# Tuning a minibinder against a phage replication protein A domain

The target is the Replication protein A C-terminal domain-containing protein from Salicola phage SCTP-2, possibly just one domain of it: MTNETTQTQTQTVTATRRGRPLSTKGRKARNAVLRILNSEQGTQGVTAKDIARQGKMSATAVRNRLNALERAGKVVKVGVRKSDGKGRPQAVYVKA

The starting design is an 81-residue minibinder: MSEEERRERRRGRRIIRISIRFLEEGGPPPGTAKPLRRLAEMLLGRERARRALRGVPKDPHAPIPPEEYLRILRRLLREAQ

Predicted structure:
């Protein structure tokens, strides 16, 4: 009877997008973030702003990748650092 | 304990020391319970971390005052000795 439900899951994937794989652009951004975290600079702690500058990415994209990595347990927020002294303090991350 | 577990604890100690340094230097905004729980688990394992963090809010987003956050980090290091 509810065979049309099929029609639904199909469109479908909307409800199952939780945990979906990153797009190619998203994967490249994640890899760039991880590369910087693995560098010598990254072992001492970096902010999203540091990563964005070094990787030539938007800070928003970096924050999104860092949030996902933190949710996955792959990075840890270890403190805060004032950036340039102009803006509000930035979270500092290291690889877990 | 296993070699991997020893490595994990060493990593946890190093990360917590970095965090303490930044908190002392930066005059930080309040931290939240989520990163504390993660660090405690790395350092002590899940069971001991749960015990060490009694009294810390279970809500992962609950703010923790900077002085308390720092005090908890220092306590975690002592617990790992």
């Amino acid at each position: 009877m509810t065979n049309e439900t099929t029609q639904t899951q199909t469109q479908t994937v909307t409800a199952t997008r939780r945990g979906r794989p990153l797009s190619t652009k998203g994967r490249k951004a994640r890899n760039a973030v991880l590369r910087i975290l693995n560098s010598e600079q990254g072992t001492q702690g970096v902010t999203a702003k540091d990563i964005a500058r070094q990787g030539k990415m938007s800070a928003t994209a970096v924050r999104n990748r860092l949030n996902a990595l933190e949710r996955a347990g792959k990075v840890v927020k270890v403190g805060v650092r004032k950036s340039d002294g102009k803006g509000r303090p930035q979270a500092v991350y290291v690889k877990a | 304990m296993s070699e991997e577990e020893r490595r994990e604890r060493r990593r946890g100690r190093r990360i917590i020391r970095i965090s303490i340094r930044f908190l002392e230097e930066g005059g930080p905004p309040p931290g939240t319970a989520k990163p504390l729980r993660r660090l405690a688990e790395m350092l002590l394992g899940r069971e001991r971390a749960r015990r060490a963090l009694r009294g810390v809010p279970k809500d992962p987003h609950a703010p923790i005052p900077p002085e308390e956050y720092l005090r908890i980090l220092r306590r975690l290091l002592r617990e790992a000795q």

The site of interest centers on two target strands, V76 to R81 and V92 to K95, where valines mix with basic residues. Around them lie the helix residues T43, Q44 and E70 and the loop residues G73, K82 and A96. All structures and binding outcomes here are computer predictions, and none comes from an experiment.

## 1. I to E at position 18

Binder I18 sits in helix 1. Its contacts are unknown, because the starting design has no reliable placement on the target.

The mutant ranks lower and is dropped. Its placement is also uncertain, so contacts cannot explain what trading a hydrocarbon for a charge does here.

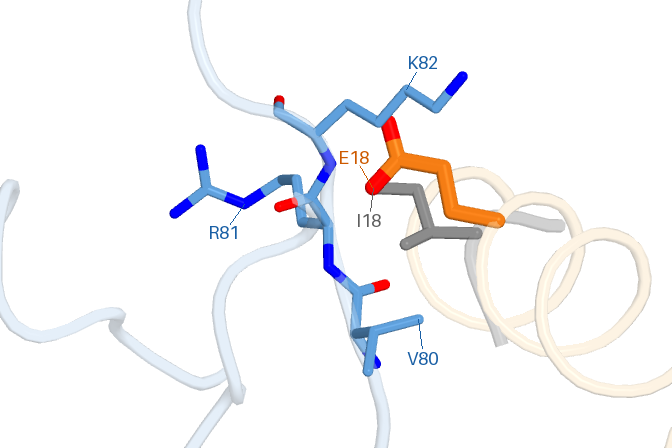
I to E at position 18 near target V80, R81 and K82, with the old binder laid onto the new pose (old side chain gray, new orange, target residues blue). These views use one predicted model apiece and draw its polar contacts as dashes; the description keeps to bonds found in a majority of the models.

## 2. R to D at position 38

This change reverses a charge in binder helix 2, again with no trustworthy contacts to start from.

Predicted binding is essentially unchanged, and the starting design remains the current lead. Since neither version docks convincingly, the tie says little about position 38.

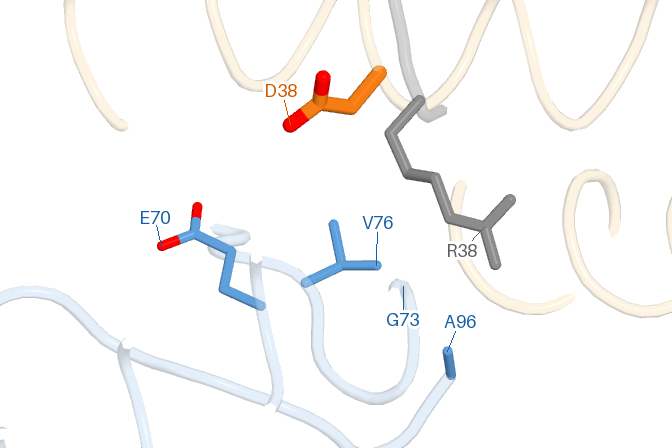
R to D at position 38, with target E70, G73, V76 and A96.

## 3. H to F at position 61 and A to Y at position 62

Two neighboring binder loop residues, neither with known contacts, become aromatic.

Predicted binding is greatly improved, and this mutant becomes the current lead. The binder now has a defined placement, yet neither F61 nor Y62 consistently touches the target. The rings may steady the binder's own fold, but the contacts don't explain the gain, and neither change can be credited alone.

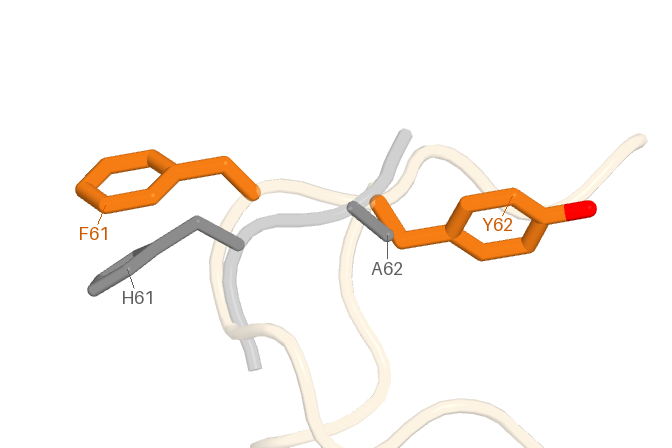
H to F at position 61 and A to Y at position 62, with no target residue near enough to draw.

## 4. P to S at position 35 and R to A at position 38

Both positions are in binder helix 2. P35 rests against target K77, while R38 lies against target G73 and hydrogen-bonds to its backbone.

The mutant ranks much lower and no longer docks reliably. Serine lacks proline's rigid ring, and alanine has no side-chain hydrogen-bond donor. Either loss could be responsible.

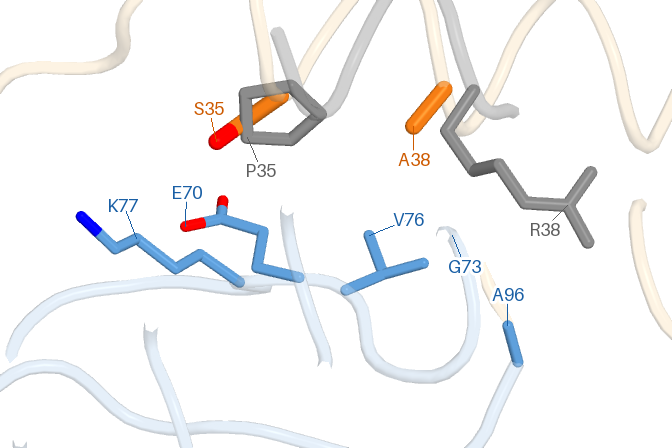
P to S at position 35 and R to A at position 38, laid onto the earlier design's pose, with target E70, G73, V76, K77 and A96.

## 5. I to W at position 18 and K to H at position 34

In the current lead, I18 touches target V78, and K34 in helix 2 lies against target E70.

Predicted binding drops sharply, and the placement becomes uncertain. Tryptophan may be too bulky beside V78, or the shorter, mostly neutral histidine may suit acidic E70 less well than lysine. The two effects cannot be separated.

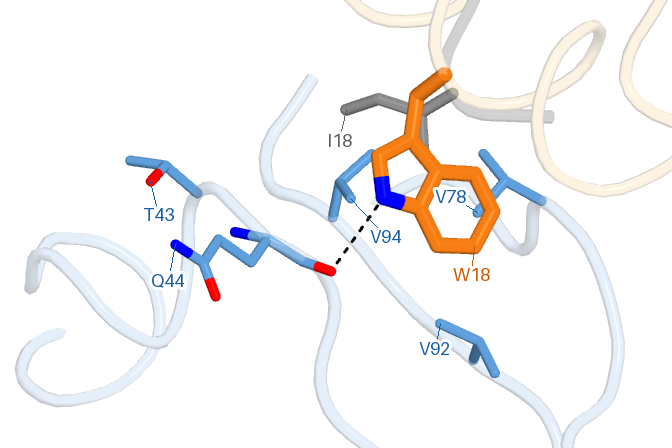
I to W at position 18, with target T43, Q44, V78, V92 and V94.

## 6. R to G at position 38

This time only the binder arginine that bonds to the backbone of target G73 is replaced.

The mutant ranks far lower, with no dependable docking. Glycine removes the hydrogen-bonding side chain and probably loosens helix 2 as well. R38 therefore appears to matter once the binder is docked, which mutant 2 could not reveal.

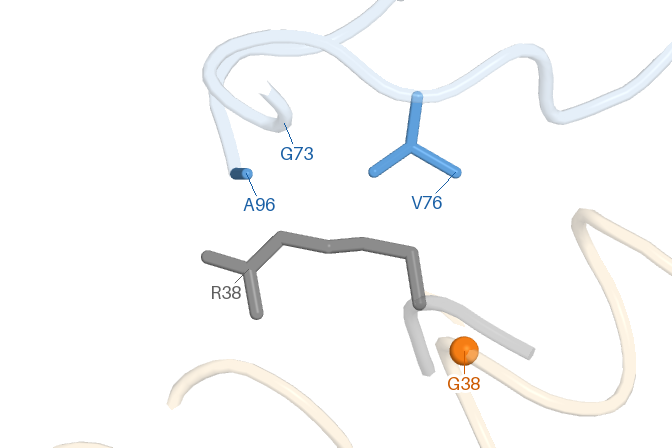
R to G at position 38, with target G73, V76 and A96.

## 7. R to W at position 11

R11, in binder helix 1, leans on A96, the last residue of the target sequence.

Predicted binding is strongly reduced, and the binder's position is no longer clear. A flexible, positive side chain may suit this edge of the site better than a rigid hydrophobic ring, perhaps because the target's terminal carboxylate is nearby.

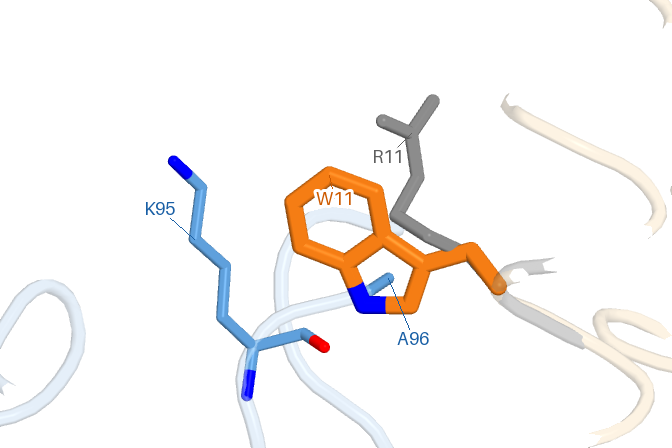
R to W at position 11, laid onto the earlier design's pose, with target K95 and A96.

## 8. F to K at position 22

The ring of F22, in binder helix 1, covers target V78 and V92, one valine from each strand.

This mutant falls far below the current lead and has no settled placement. Lysine probably fits poorly because it brings a charge onto a hydrophobic patch, and a positive one to a target already rich in basic residues.

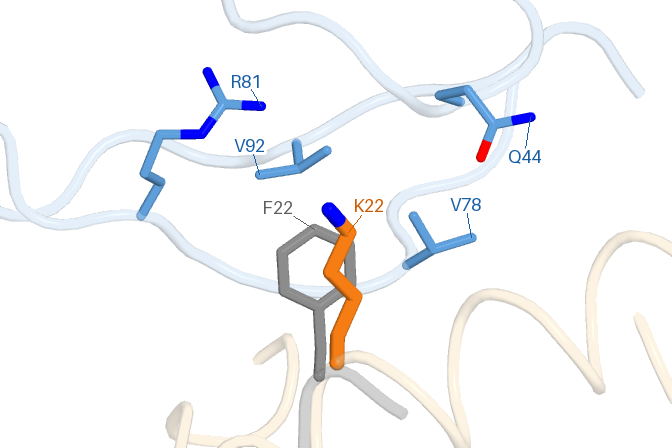
F to K at position 22, with target Q44, V78, R81 and V92.

## 9. M to Q at position 42

M42 extends from binder helix 2 to touch target A96.

Predicted binding is much reduced, and the docking turns unreliable. Glutamine is similar in length to methionine but ends in a polar amide, so the likely need here is nonpolar surface against the alanine.

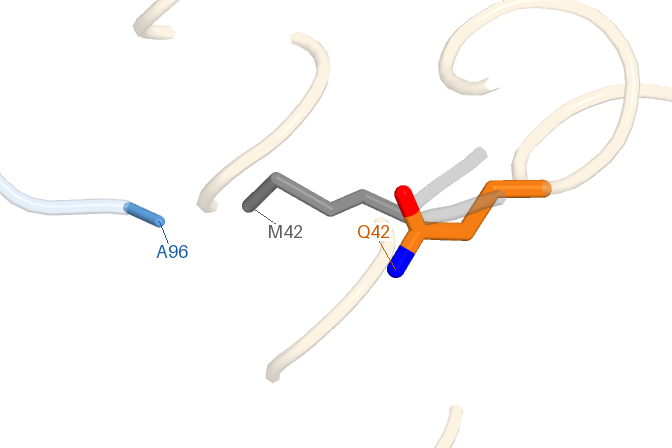
M to Q at position 42, with target A96.

## 10. P to E at position 28

P28 lies in the binder loop after helix 1. It touches target V80, and the two share a backbone-to-backbone hydrogen bond.

The mutant ranks much higher and takes over as the current lead. E28 keeps both interactions with V80 and also reaches target K82, a plausible partner for an acidic side chain.

Helix 1 adjusts too. R14 gains a hydrogen bond to the backbone of target K95, R21 gains one to Q44, and I18 meets V94, while S19 loses its bond to the V78 backbone. Some of the benefit may come from this reseating.

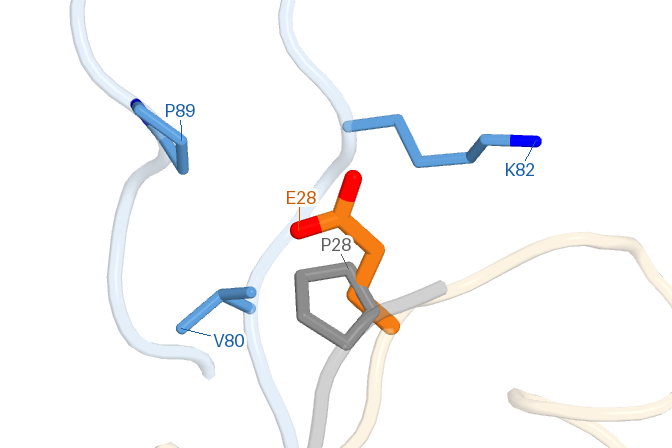
P to E at position 28, with target V80, K82 and P89.

## 11. R to F at position 11 and I to V at position 15

Both changes fall in binder helix 1, where R11 touches target A96 and I15 nestles among V76, V94 and A96.

Predicted binding is reduced by a wide margin. F11 still touches A96, but the shorter V15 reaches only the two valines. The hydrogen bonds from binder R14 and R21 also disappear. An underfilled contact at 15 or the lost charge at 11 could each contribute.

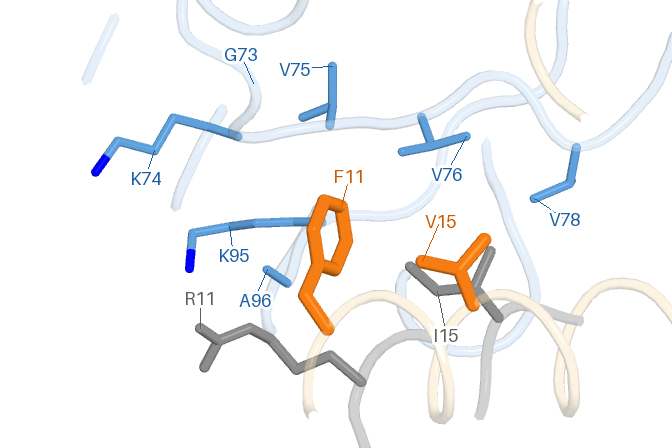
R to F at position 11 and I to V at position 15, with target G73, K74, V75, V76, V78, K95 and A96.

## 12. E to S at position 25

E25, in binder helix 1, has no persistent contact with the target.

The ranking hardly moves, so the current lead stays. S25 makes no lasting contact either. Binder R21 loses its hydrogen bond to target Q44 at no evident cost, which suggests that bond is dispensable.

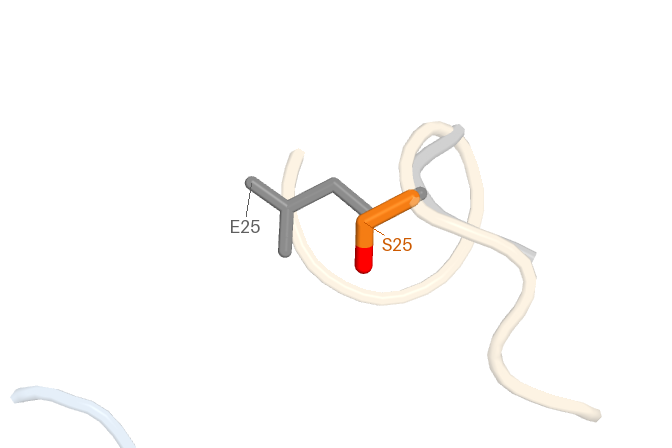
E to S at position 25, with no target residue within drawing range.

## 13. R to L at position 11 and S to V at position 19

In binder helix 1, R11 contacts target A96, and S19 only grazes target V78.

The mutant ranks far lower. V19 does sit against V78, but L11 loses hold of A96. Binder P30 and P35 both come off target K77, and the bond from R21 to Q44 goes.

One added hydrophobic contact seems not to offset the losses elsewhere. This is the third hydrophobic replacement of R11 in a poorly ranked mutant, though only tryptophan is tested alone.

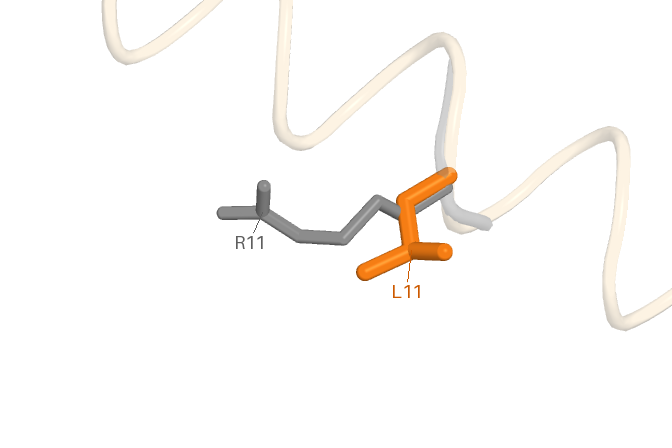
R to L at position 11, with the old binder laid onto the new pose and no target residue close enough to show.

## 14. G to Y at position 27

G27, next to E28 in the binder loop, has no side chain and just brushes target V80.

Predicted binding is improved, making this the current lead. Y27 lies against target V80, R81 and V92 and hydrogen-bonds to R81. Tyrosine probably suits this mixed surface because it offers both a ring for the valines and a polar hydroxyl.

Binder I18 and S19 now engage V78, the latter through a restored backbone hydrogen bond, and R38 settles against G73. The gain comes despite losing the bonds from R14 to K95 and R21 to Q44, and the contact between F22 and G79.

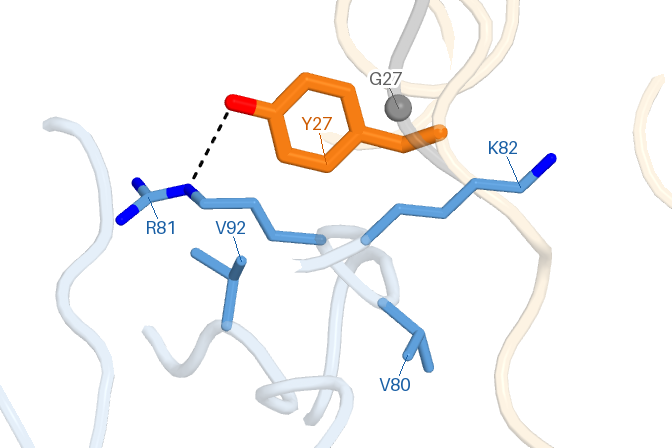
G to Y at position 27, with target V80, R81, K82 and V92.

## 15. F to L at position 22

Binder F22 still spans target V78 and V92.

Predicted binding stays about level, and the change is not kept. L22 touches the same two valines, and binder P30 picks up V78. Set beside the lysine in mutant 8, this suggests position 22 needs a sizable hydrophobic side chain, though not necessarily an aromatic one.

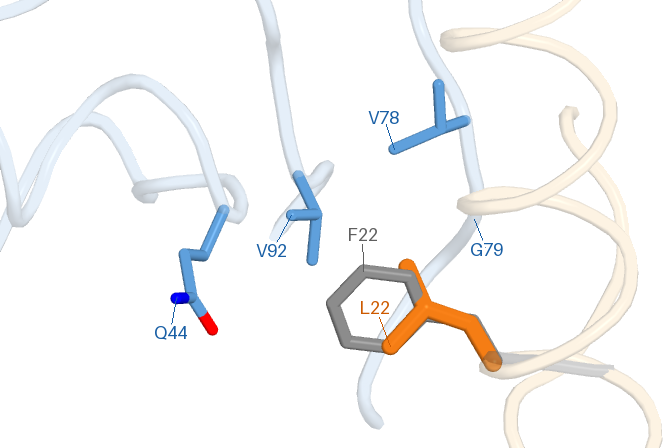
F to L at position 22, with target Q44, V78, G79 and V92.

## 16. L to A at position 39

L39, in binder helix 2, rests on target V76.

The mutant ranks about level with the current lead, which keeps its leucine. A39 no longer holds that contact, but neighboring R38 now touches V76 and may be compensating.

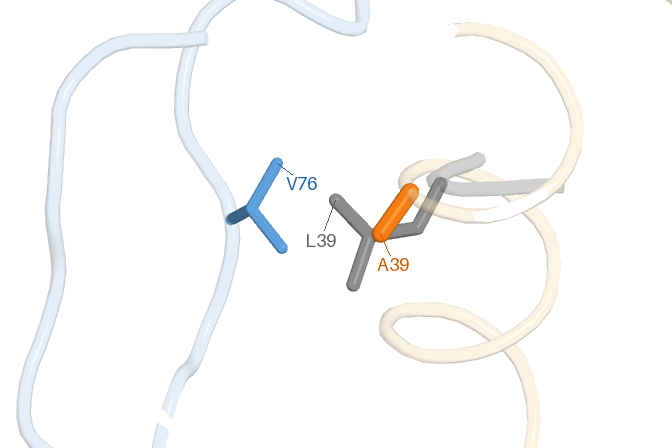
L to A at position 39, with target V76.

## 17. I to F at position 15

Binder I15 fills the space between target V76, V94 and A96.

Predicted binding falls steeply, and no reliable placement remains. The ring is probably too large for this spot. Valine, in the paired changes of mutant 11, misses A96, so isoleucine may be close to the best size.

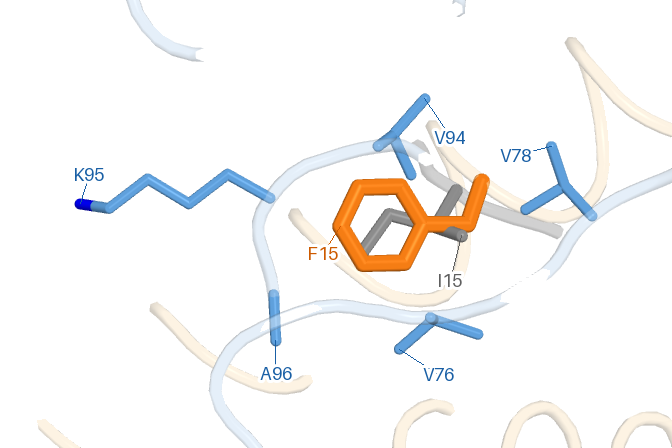
I to F at position 15, with target V76, V78, V94, K95 and A96.

## 18. I to A at position 18 and L to A at position 39

Two binder side chains are trimmed: I18, which bridges target V78 and V94, and L39, which touches V76.

The mutant ranks much lower. Neither alanine keeps a regular contact, S19 lets go of V78, and Y27 slips off V80. New contacts from binder R11 to A96 and from P30 to V78 and G79 do not make up for it.

Because the change at 39 is tolerated alone on the same lead, losing I18 is the likely cause, though the two losses may compound.

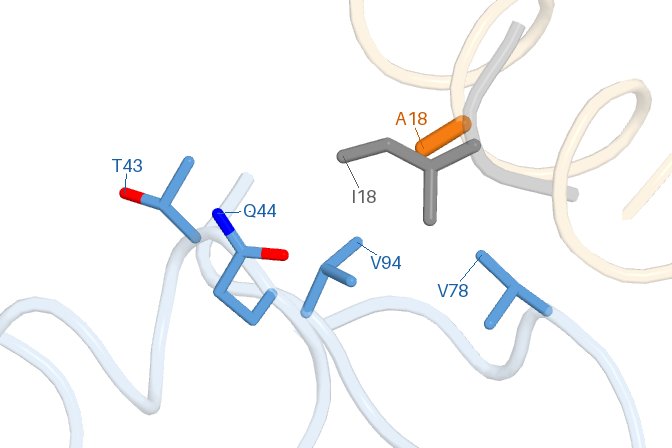
I to A at position 18, with target T43, Q44, V78 and V94.

## The best design

Mutant 14 is the best overall, ranking far above the start with a confidently predicted interface. It carries H to F at position 61, A to Y at position 62, P to E at position 28 and G to Y at position 27.

Final sequence: MSEEERRERRRGRRIIRISIRFLEEGYEPPGTAKPLRRLAEMLLGRERARRALRGVPKDPFYPIPPEEYLRILRRLLREAQ

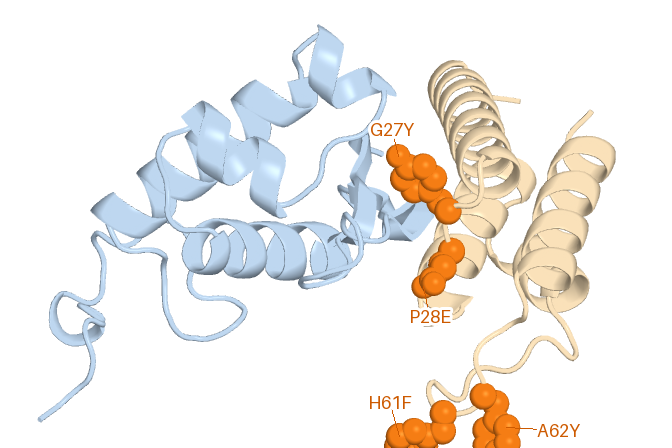
The whole final complex, with the target pale blue, the binder pale orange and the side chains that differ from the start as orange spheres.

## What this target wants from a binder

The predictions favor a well-fitted hydrophobic stripe along binder helix 1, facing target V76, V78, V92 and V94. Isoleucine is preferred at 15 and 18, and either phenylalanine or leucine serves at 22. Beside them, S19 hydrogen-bonds to the V78 backbone and R14 to the T43 backbone.

In the following loop, they favor tyrosine at 27 against target V80, R81 and V92. Glutamate at 28 keeps the backbone bond to V80 and, in the final model, forms a salt bridge with K82. Binder P30 and P35 rest on K77.

In helix 2, the favored residues are arginine at 38 for the backbone of target G73 and nonpolar methionine at 42 for A96. Positions 25 and 39 each tolerate a smaller side chain. The aromatic pair at 61 and 62 is worth keeping, although its predicted benefit seems indirect.

The predictions argue against charge in the hydrophobic stripe, a ring at 15, trimming 18 or 38, and a polar amide at 42. Hydrophobic replacements for R11 also look unpromising, even though that arginine is not among the final design's contacts.